Student: The target is a DUF1508 domain-containing protein from Micromonospora: MTVQRSGGLAGVTQEIVVESDGRWRYRVSRGRDAGTAKTGRLNAAQLKRLHLLLGDPSFGSAFYPRSCADGFHYSLRTGQRRVEWDDCGRGNPAEVVRAIVALLTDVTAF

The starting antibody Fv is: VH: EVQLVESGGGLVQPGGSLRLSCAASGYTFSSYRIHWVRQAPGKGLEWVGYNTPENDYSNYNEKFKGRFTISSDKSKNTAYLQMNSLRAEDTAVYYCSRISKKGNKVYWGQGTLVTVSS VL: DIQMTQSPSSLSASVGDRVTITCRASQAIVLFLAWYQQKPGKAPKLLIYSADYLQTGVPSRFSGSGSGTDFTLTISSLQPEDFATYYCQELLNFPWTFGQGTKVEIK

Tutor: Every structure and effect here comes from comparing computer predictions of the interface, and none is measured.

Student: Numbering sequentially along each chain, with H: for heavy, L: for light and no prefix for the target, what do H:Val106Tyr and L:Tyr53Ser do together? The valine rests against Leu9, while the tyrosine lies on Arg30 and hydrogen-bonds to Asp33.

Tutor: Predicted affinity falls sharply, and no reliable binding arrangement emerges. Added bulk may crowd Leu9, and serine is probably too short to reach Asp33, but the effects cannot be separated.

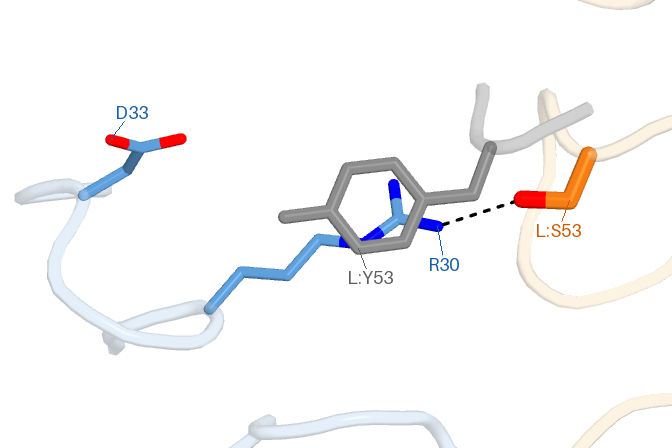
L:Tyr53Ser beside Arg30 and Asp33, with the old side chain gray, the new one orange and target residues blue. The close-ups each come from a single predicted structure, whose polar contacts are dashed; the text goes by what most predictions agree on, which may be fewer bonds.

Student: What about L:Phe32His with L:Leu92Asn? The phenylalanine touches Ala10, Val12, Gln14 and Phe72; the leucine only grazes Arg5 and Phe72.

Tutor: This variant is predicted to bind better and becomes the parent. Histidine keeps the packing on Val12 and Phe72, while asparagine hydrogen-bonds to Arg5 through backbone and side chain. L:Val30 also reaches Gln14. A polar amide plausibly suits arginine better than leucine does, though either replacement could contribute.

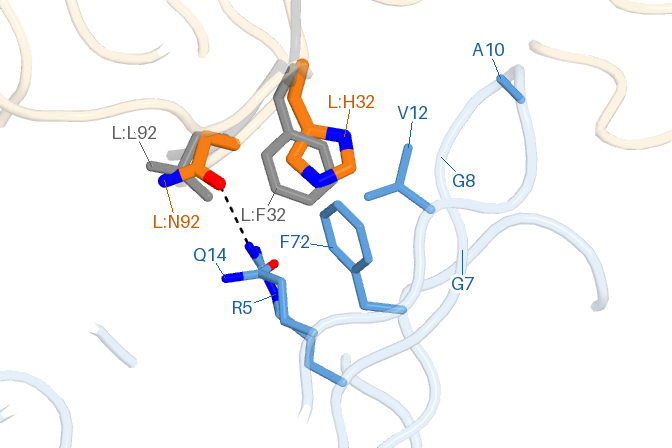
L:Phe32His and L:Leu92Asn near Arg5, Val12, Gln14 and Phe72.

Student: And H:Glu54Lys with H:Gly103Glu? The glutamate sits against Ser67, and the glycine makes no lasting contact.

Tutor: Predicted affinity rises, so both are carried forward. Lysine stays against Ser67 and adds a hydrogen bond to the Arg66 backbone, while H:Glu103 remains out of steady contact. Elsewhere, H:Lys101 gains contacts with Gly7, Asp70 and Gly71. Lysine can donate to a backbone carbonyl where glutamate cannot, which may help, but it is not tested alone.

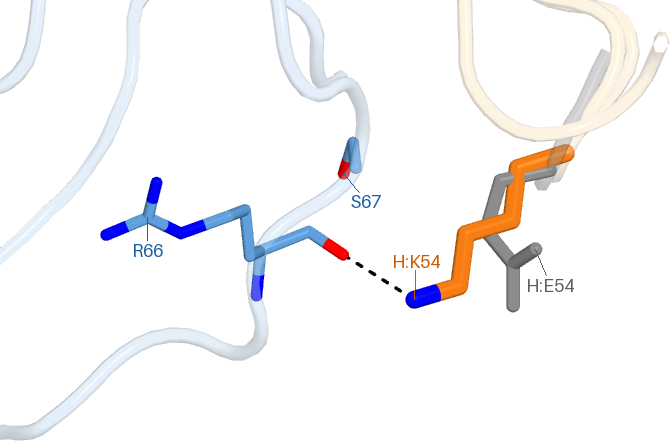
H:Glu54Lys beside Arg66 and Ser67.

Student: How does H:Arg33Asn fare with L:Asn92Leu? The arginine lies against Cys68 and Cys88 and forms salt bridges with Asp70 and Asp87; the asparagine bonds to Arg5.

Tutor: The variant is predicted to bind much worse, with no dependable docking. Short, neutral asparagine cannot form those salt bridges, and leucine's side chain cannot hydrogen-bond. Since the starting design docks with L:Leu92, losing the arginine is the likelier cause.

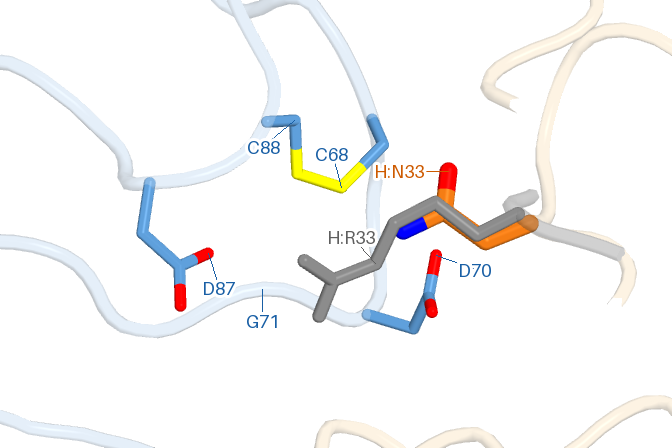
H:Arg33Asn laid onto the parent's pose near Cys68, Asp70, Asp87 and Cys88.

Student: What does L:Ser50Ala do? Serine touches Ala10 and bonds to Arg30 through both backbone and hydroxyl.

Tutor: Predicted affinity is essentially unchanged, and the parent stays. Alanine keeps the Ala10 contact and the backbone bond, although H:Lys101 loses its contacts with Asp70 and Gly71. The hydroxyl appears dispensable.

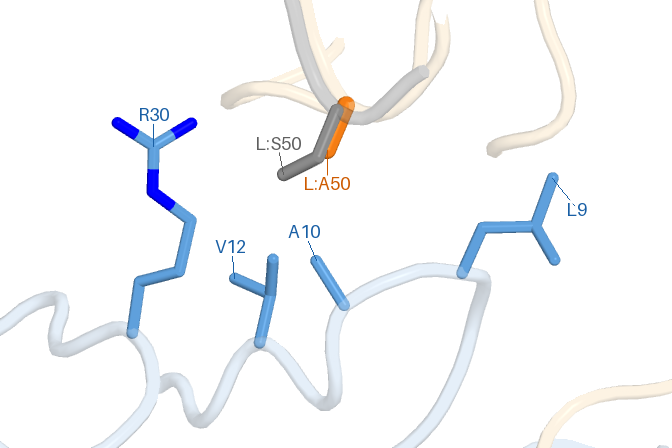
L:Ser50Ala near Ala10 and Arg30.

Student: Take L:Tyr53Glu with L:Asn92Gln. The tyrosine now lies against Ala10 and Arg30 and bonds to Arg30 and Asp33; the asparagine bonds to Arg5.

Tutor: There is a large fall in predicted affinity. Glutamate forms a salt bridge with Arg30 but gives up the ring's packing and the Asp33 bond. Glutamine merely brushes Arg5 and Phe72, perhaps because its extra length misplaces the amide. The new charge pair does not appear to repay the combined losses.

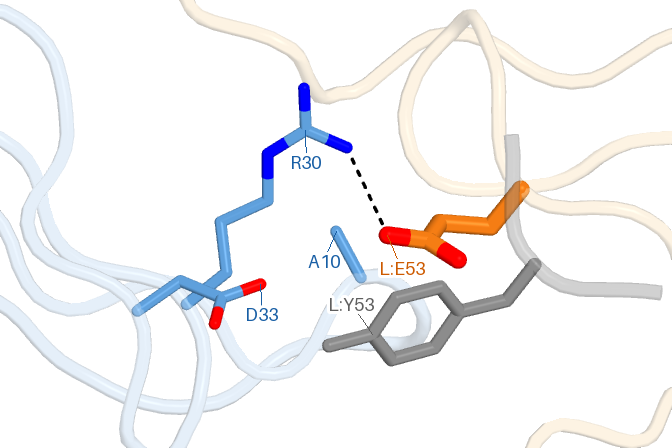
L:Tyr53Glu near Ala10, Arg30 and Asp33.

Student: What of H:Arg33Ser with H:Ile99Leu? Arginine pairs with Asp70 and Asp87, and isoleucine rests on Leu9.

Tutor: Predicted affinity drops steeply, and the complex has no trustworthy arrangement. Serine offers the aspartates neither reach nor charge. Leucine's different branching could also matter, but its share is unknown.

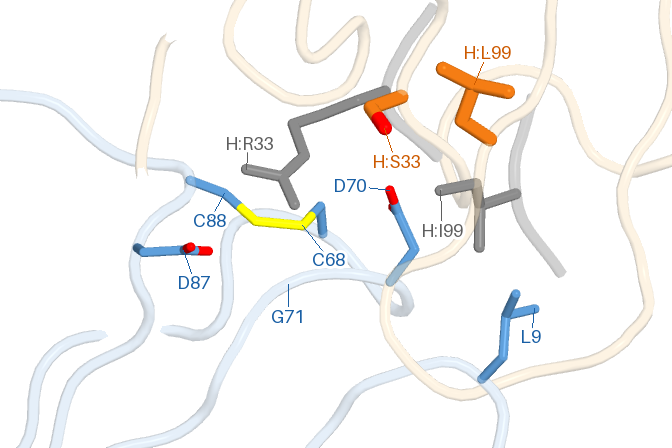
H:Arg33Ser and H:Ile99Leu laid onto the parent's pose near Leu9, Asp70 and Asp87.

Student: And L:Val30Gly with L:Tyr53Asp? Valine touches Gln14 and Val28; tyrosine contacts Ala10, Arg30 and Asp33.

Tutor: This pair is predicted to bind far worse. Glycine loses steady contact, and aspartate keeps only a salt bridge with Arg30. L:His32 gains a bond to Gln14, but L:Leu31 leaves Val12. Stripping packing from this strand surface probably costs more than the polar contacts return, and an acid may sit poorly near Asp33.

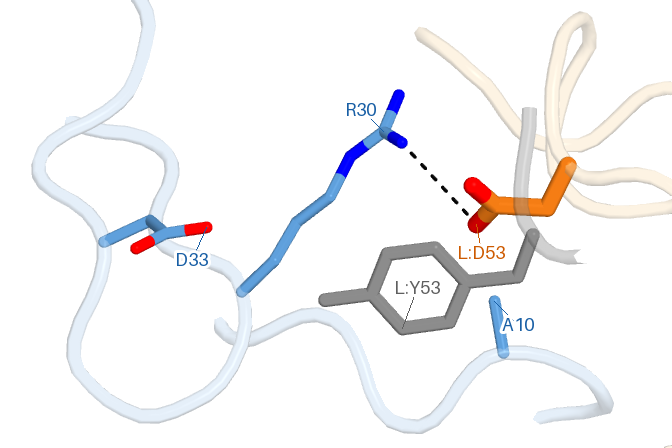
L:Tyr53Asp near Ala10, Arg30 and Asp33.

Student: What happens with H:Thr52Lys? Threonine nestles against Ser67 and Cys88 and bonds to the Cys88 backbone.

Tutor: Predicted affinity falls a long way, leaving no credible placement. A long, charged side chain probably cannot fit where the compact threonine does.

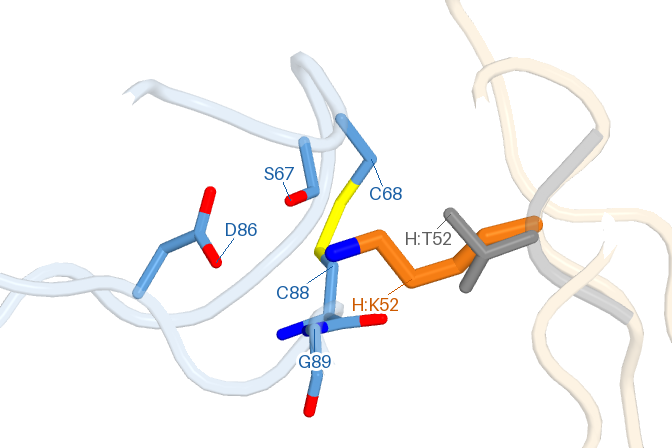
H:Thr52Lys laid onto the parent's pose near Ser67, Cys68 and Cys88.

Student: What about H:Arg33Lys alone, at the position pairing with Asp70 and Asp87?

Tutor: It is predicted to bind much worse, and its docking is uncertain. Positive charge alone seems insufficient. Arginine's broad, flat guanidinium group can bond in several directions, which probably suits the neighbouring aspartates better than lysine's single amino group.

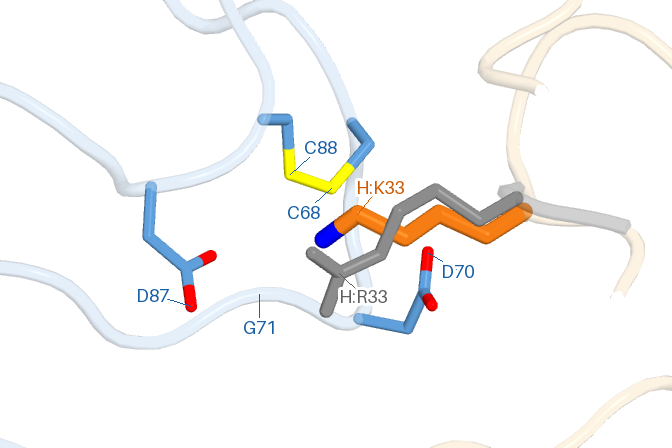
H:Arg33Lys laid onto the parent's pose near Asp70, Asp87 and Cys88.

Student: And H:Arg33Thr with H:Ser100Pro? The arginine bridges those aspartates, while the serine only skims Leu9.

Tutor: Predicted affinity plunges, with no reliable binding mode. Threonine cannot supply the salt bridges, and proline may additionally distort the CDR-H3 loop.

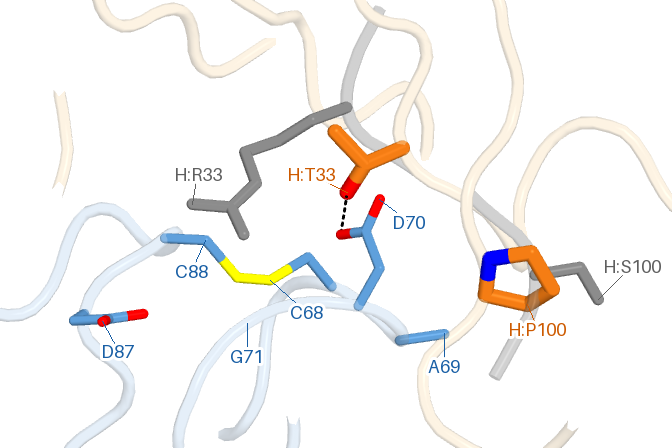
H:Arg33Thr and H:Ser100Pro near Cys68, Asp70, Asp87 and Cys88.

Student: How about H:Lys101Asn? Lysine touches Gly7, Gly8 and Asp70 and bonds to the backbones of Ala69 and Gly71.

Tutor: Predicted affinity rises, making this the parent. Asparagine still touches Gly8 and Asp70, and now bonds to the Asp70 backbone. H:Asn104 gains a bond to the Ala10 backbone and H:Asn55 one to Arg90, though L:Leu31 leaves Val12. The shorter amide may let CDR-H3 settle more neatly against these glycine-containing loops.

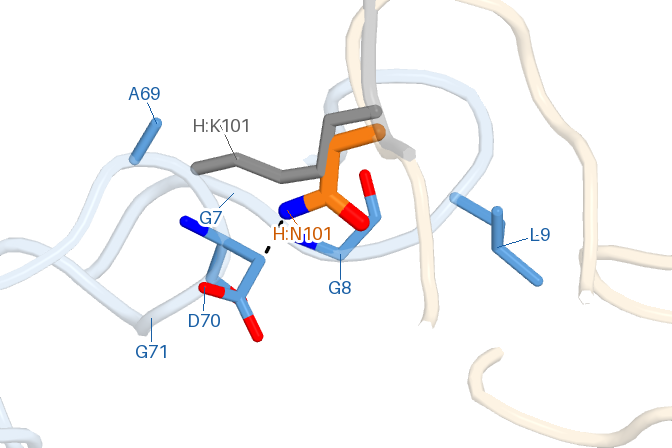
H:Lys101Asn near Gly7, Gly8, Ala69, Asp70 and Gly71.

Student: What does H:Arg33Lys do alongside L:Ser50Asn? Arginine now also bonds to the Asp70 backbone, beyond its salt bridges, and serine bonds to Arg30.

Tutor: The variant is predicted to bind far worse. Lysine retains the salt bridges with Asp70 and Asp87 but loses the backbone-mediated bonds with Asp70, as does H:Asn101. L:Asn50 touches Leu9 and Ala10 and no longer bonds to Arg30. Either replacement could hurt, though the result again suggests that arginine supplies more than charge.

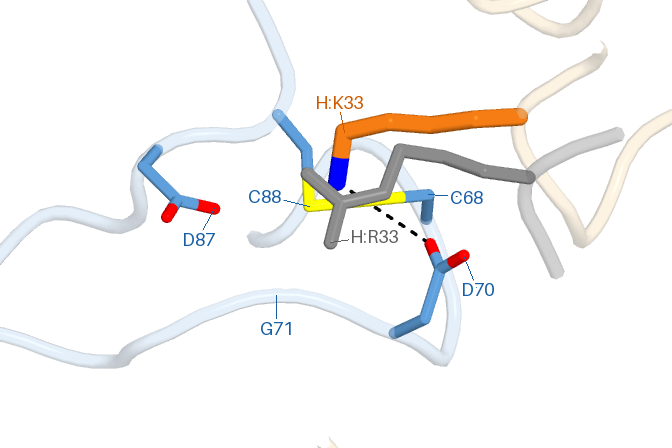
H:Arg33Lys near Cys68, Asp70, Asp87 and Cys88.

Student: And H:Tyr57Leu with H:Ser100Asn? Tyrosine lies over Gly89 and Arg90; serine has only glancing contact with Leu9.

Tutor: Predicted affinity holds about level, so neither is kept. Leucine still meets Arg90, and asparagine stays marginal. H:Tyr50 loses its bond to the Asp87 backbone, and H:Asn55 takes over the Cys88 backbone bond from H:Thr52. That exchange may partly offset the losses.

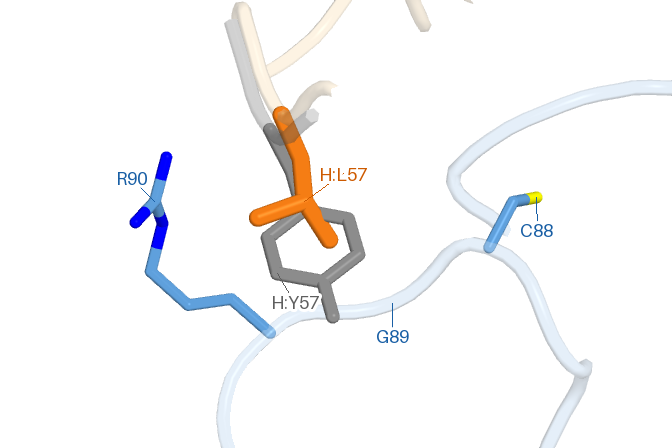
H:Tyr57Leu near Cys88, Gly89 and Arg90.

Student: What about H:Arg33His with H:Val106Ile? Arginine engages Cys68, Asp70, Asp87 and Cys88, while valine now scarcely reaches Leu9.

Tutor: Predicted affinity falls, though less severely than with the other H:Arg33 variants. Histidine packs against Cys68, Asp70 and Cys88 and keeps its own backbone bond to Asp70, but forms no salt bridge. Isoleucine makes firmer contact with Leu9. Either the ring's packing or the isoleucine might soften the loss.

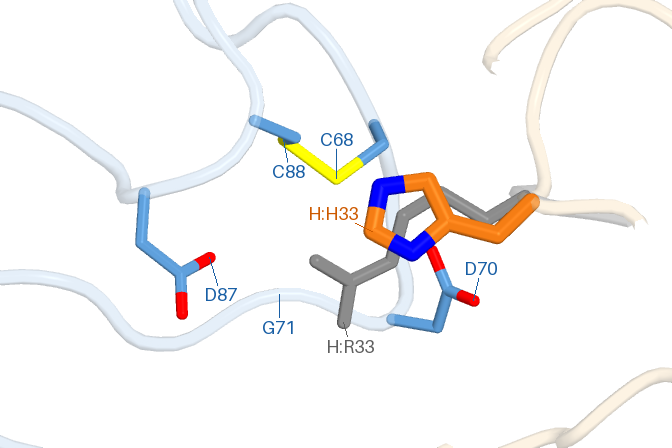
H:Arg33His near Cys68, Asp70, Asp87 and Cys88.

Student: How does H:Tyr32His fare with H:Tyr57Leu? The first tyrosine touches Ala69 and Asp70, the second Gly89 and Arg90.

Tutor: There is little change in predicted affinity, and the parent stands. Histidine preserves the Ala69 and Asp70 contacts, leucine keeps Arg90, and the same rearrangement around Asp87 and Cys88 recurs. Both positions seem to need packing rather than tyrosine specifically.

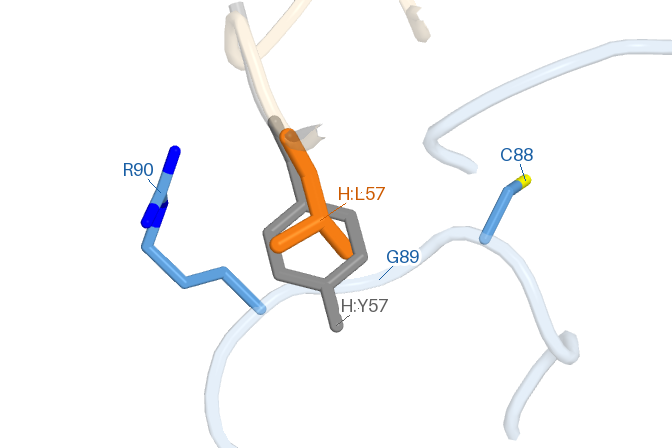
H:Tyr57Leu beside Cys88, Gly89 and Arg90.

Student: Which design comes out best overall?

Tutor: The one carrying H:Glu54Lys, H:Lys101Asn, H:Gly103Glu, L:Phe32His and L:Leu92Asn. It has a confidently modelled interface and is predicted to bind far better than the start.

Its sequence is: VH: EVQLVESGGGLVQPGGSLRLSCAASGYTFSSYRIHWVRQAPGKGLEWVGYNTPKNDYSNYNEKFKGRFTISSDKSKNTAYLQMNSLRAEDTAVYYCSRISNKENKVYWGQGTLVTVSS VL: DIQMTQSPSSLSASVGDRVTITCRASQAIVLHLAWYQQKPGKAPKLLIYSADYLQTGVPSRFSGSGSGTDFTLTISSLQPEDFATYYCQELNNFPWTFGQGTKVEIK

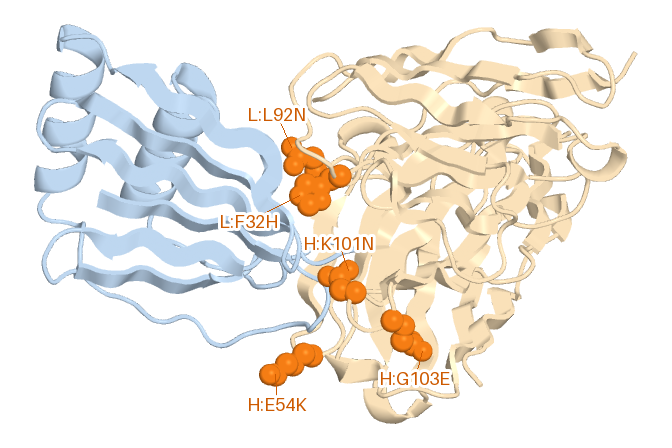
The whole final complex, with the target pale blue, the binder pale orange and side chains differing from the start as orange spheres.

Student: What does this target want from a binder?

Tutor: The predictions favor arginine at H:33 against Asp70 and Asp87, compact threonine at H:52 beside Cys88, and asparagine at H:101 against the Asp70 backbone. With evidence only from paired replacements, they also favor tyrosine at L:53 across Arg30 and Asp33, asparagine at L:92 for Arg5, and lysine at H:54 for the Arg66 backbone. The best design keeps modest hydrophobic side chains at H:99 and L:30 for Leu9 and Val28, and a ring at L:32 for Val12 and Phe72. H:32, H:57 and L:50 tolerate the histidine, leucine and alanine tried there, respectively.

The predictions argue against replacing H:Arg33, even with lysine, against putting a long, charged side chain at H:52, and against trading the L:Tyr53 ring for a small or acidic residue, even one that gains a salt bridge.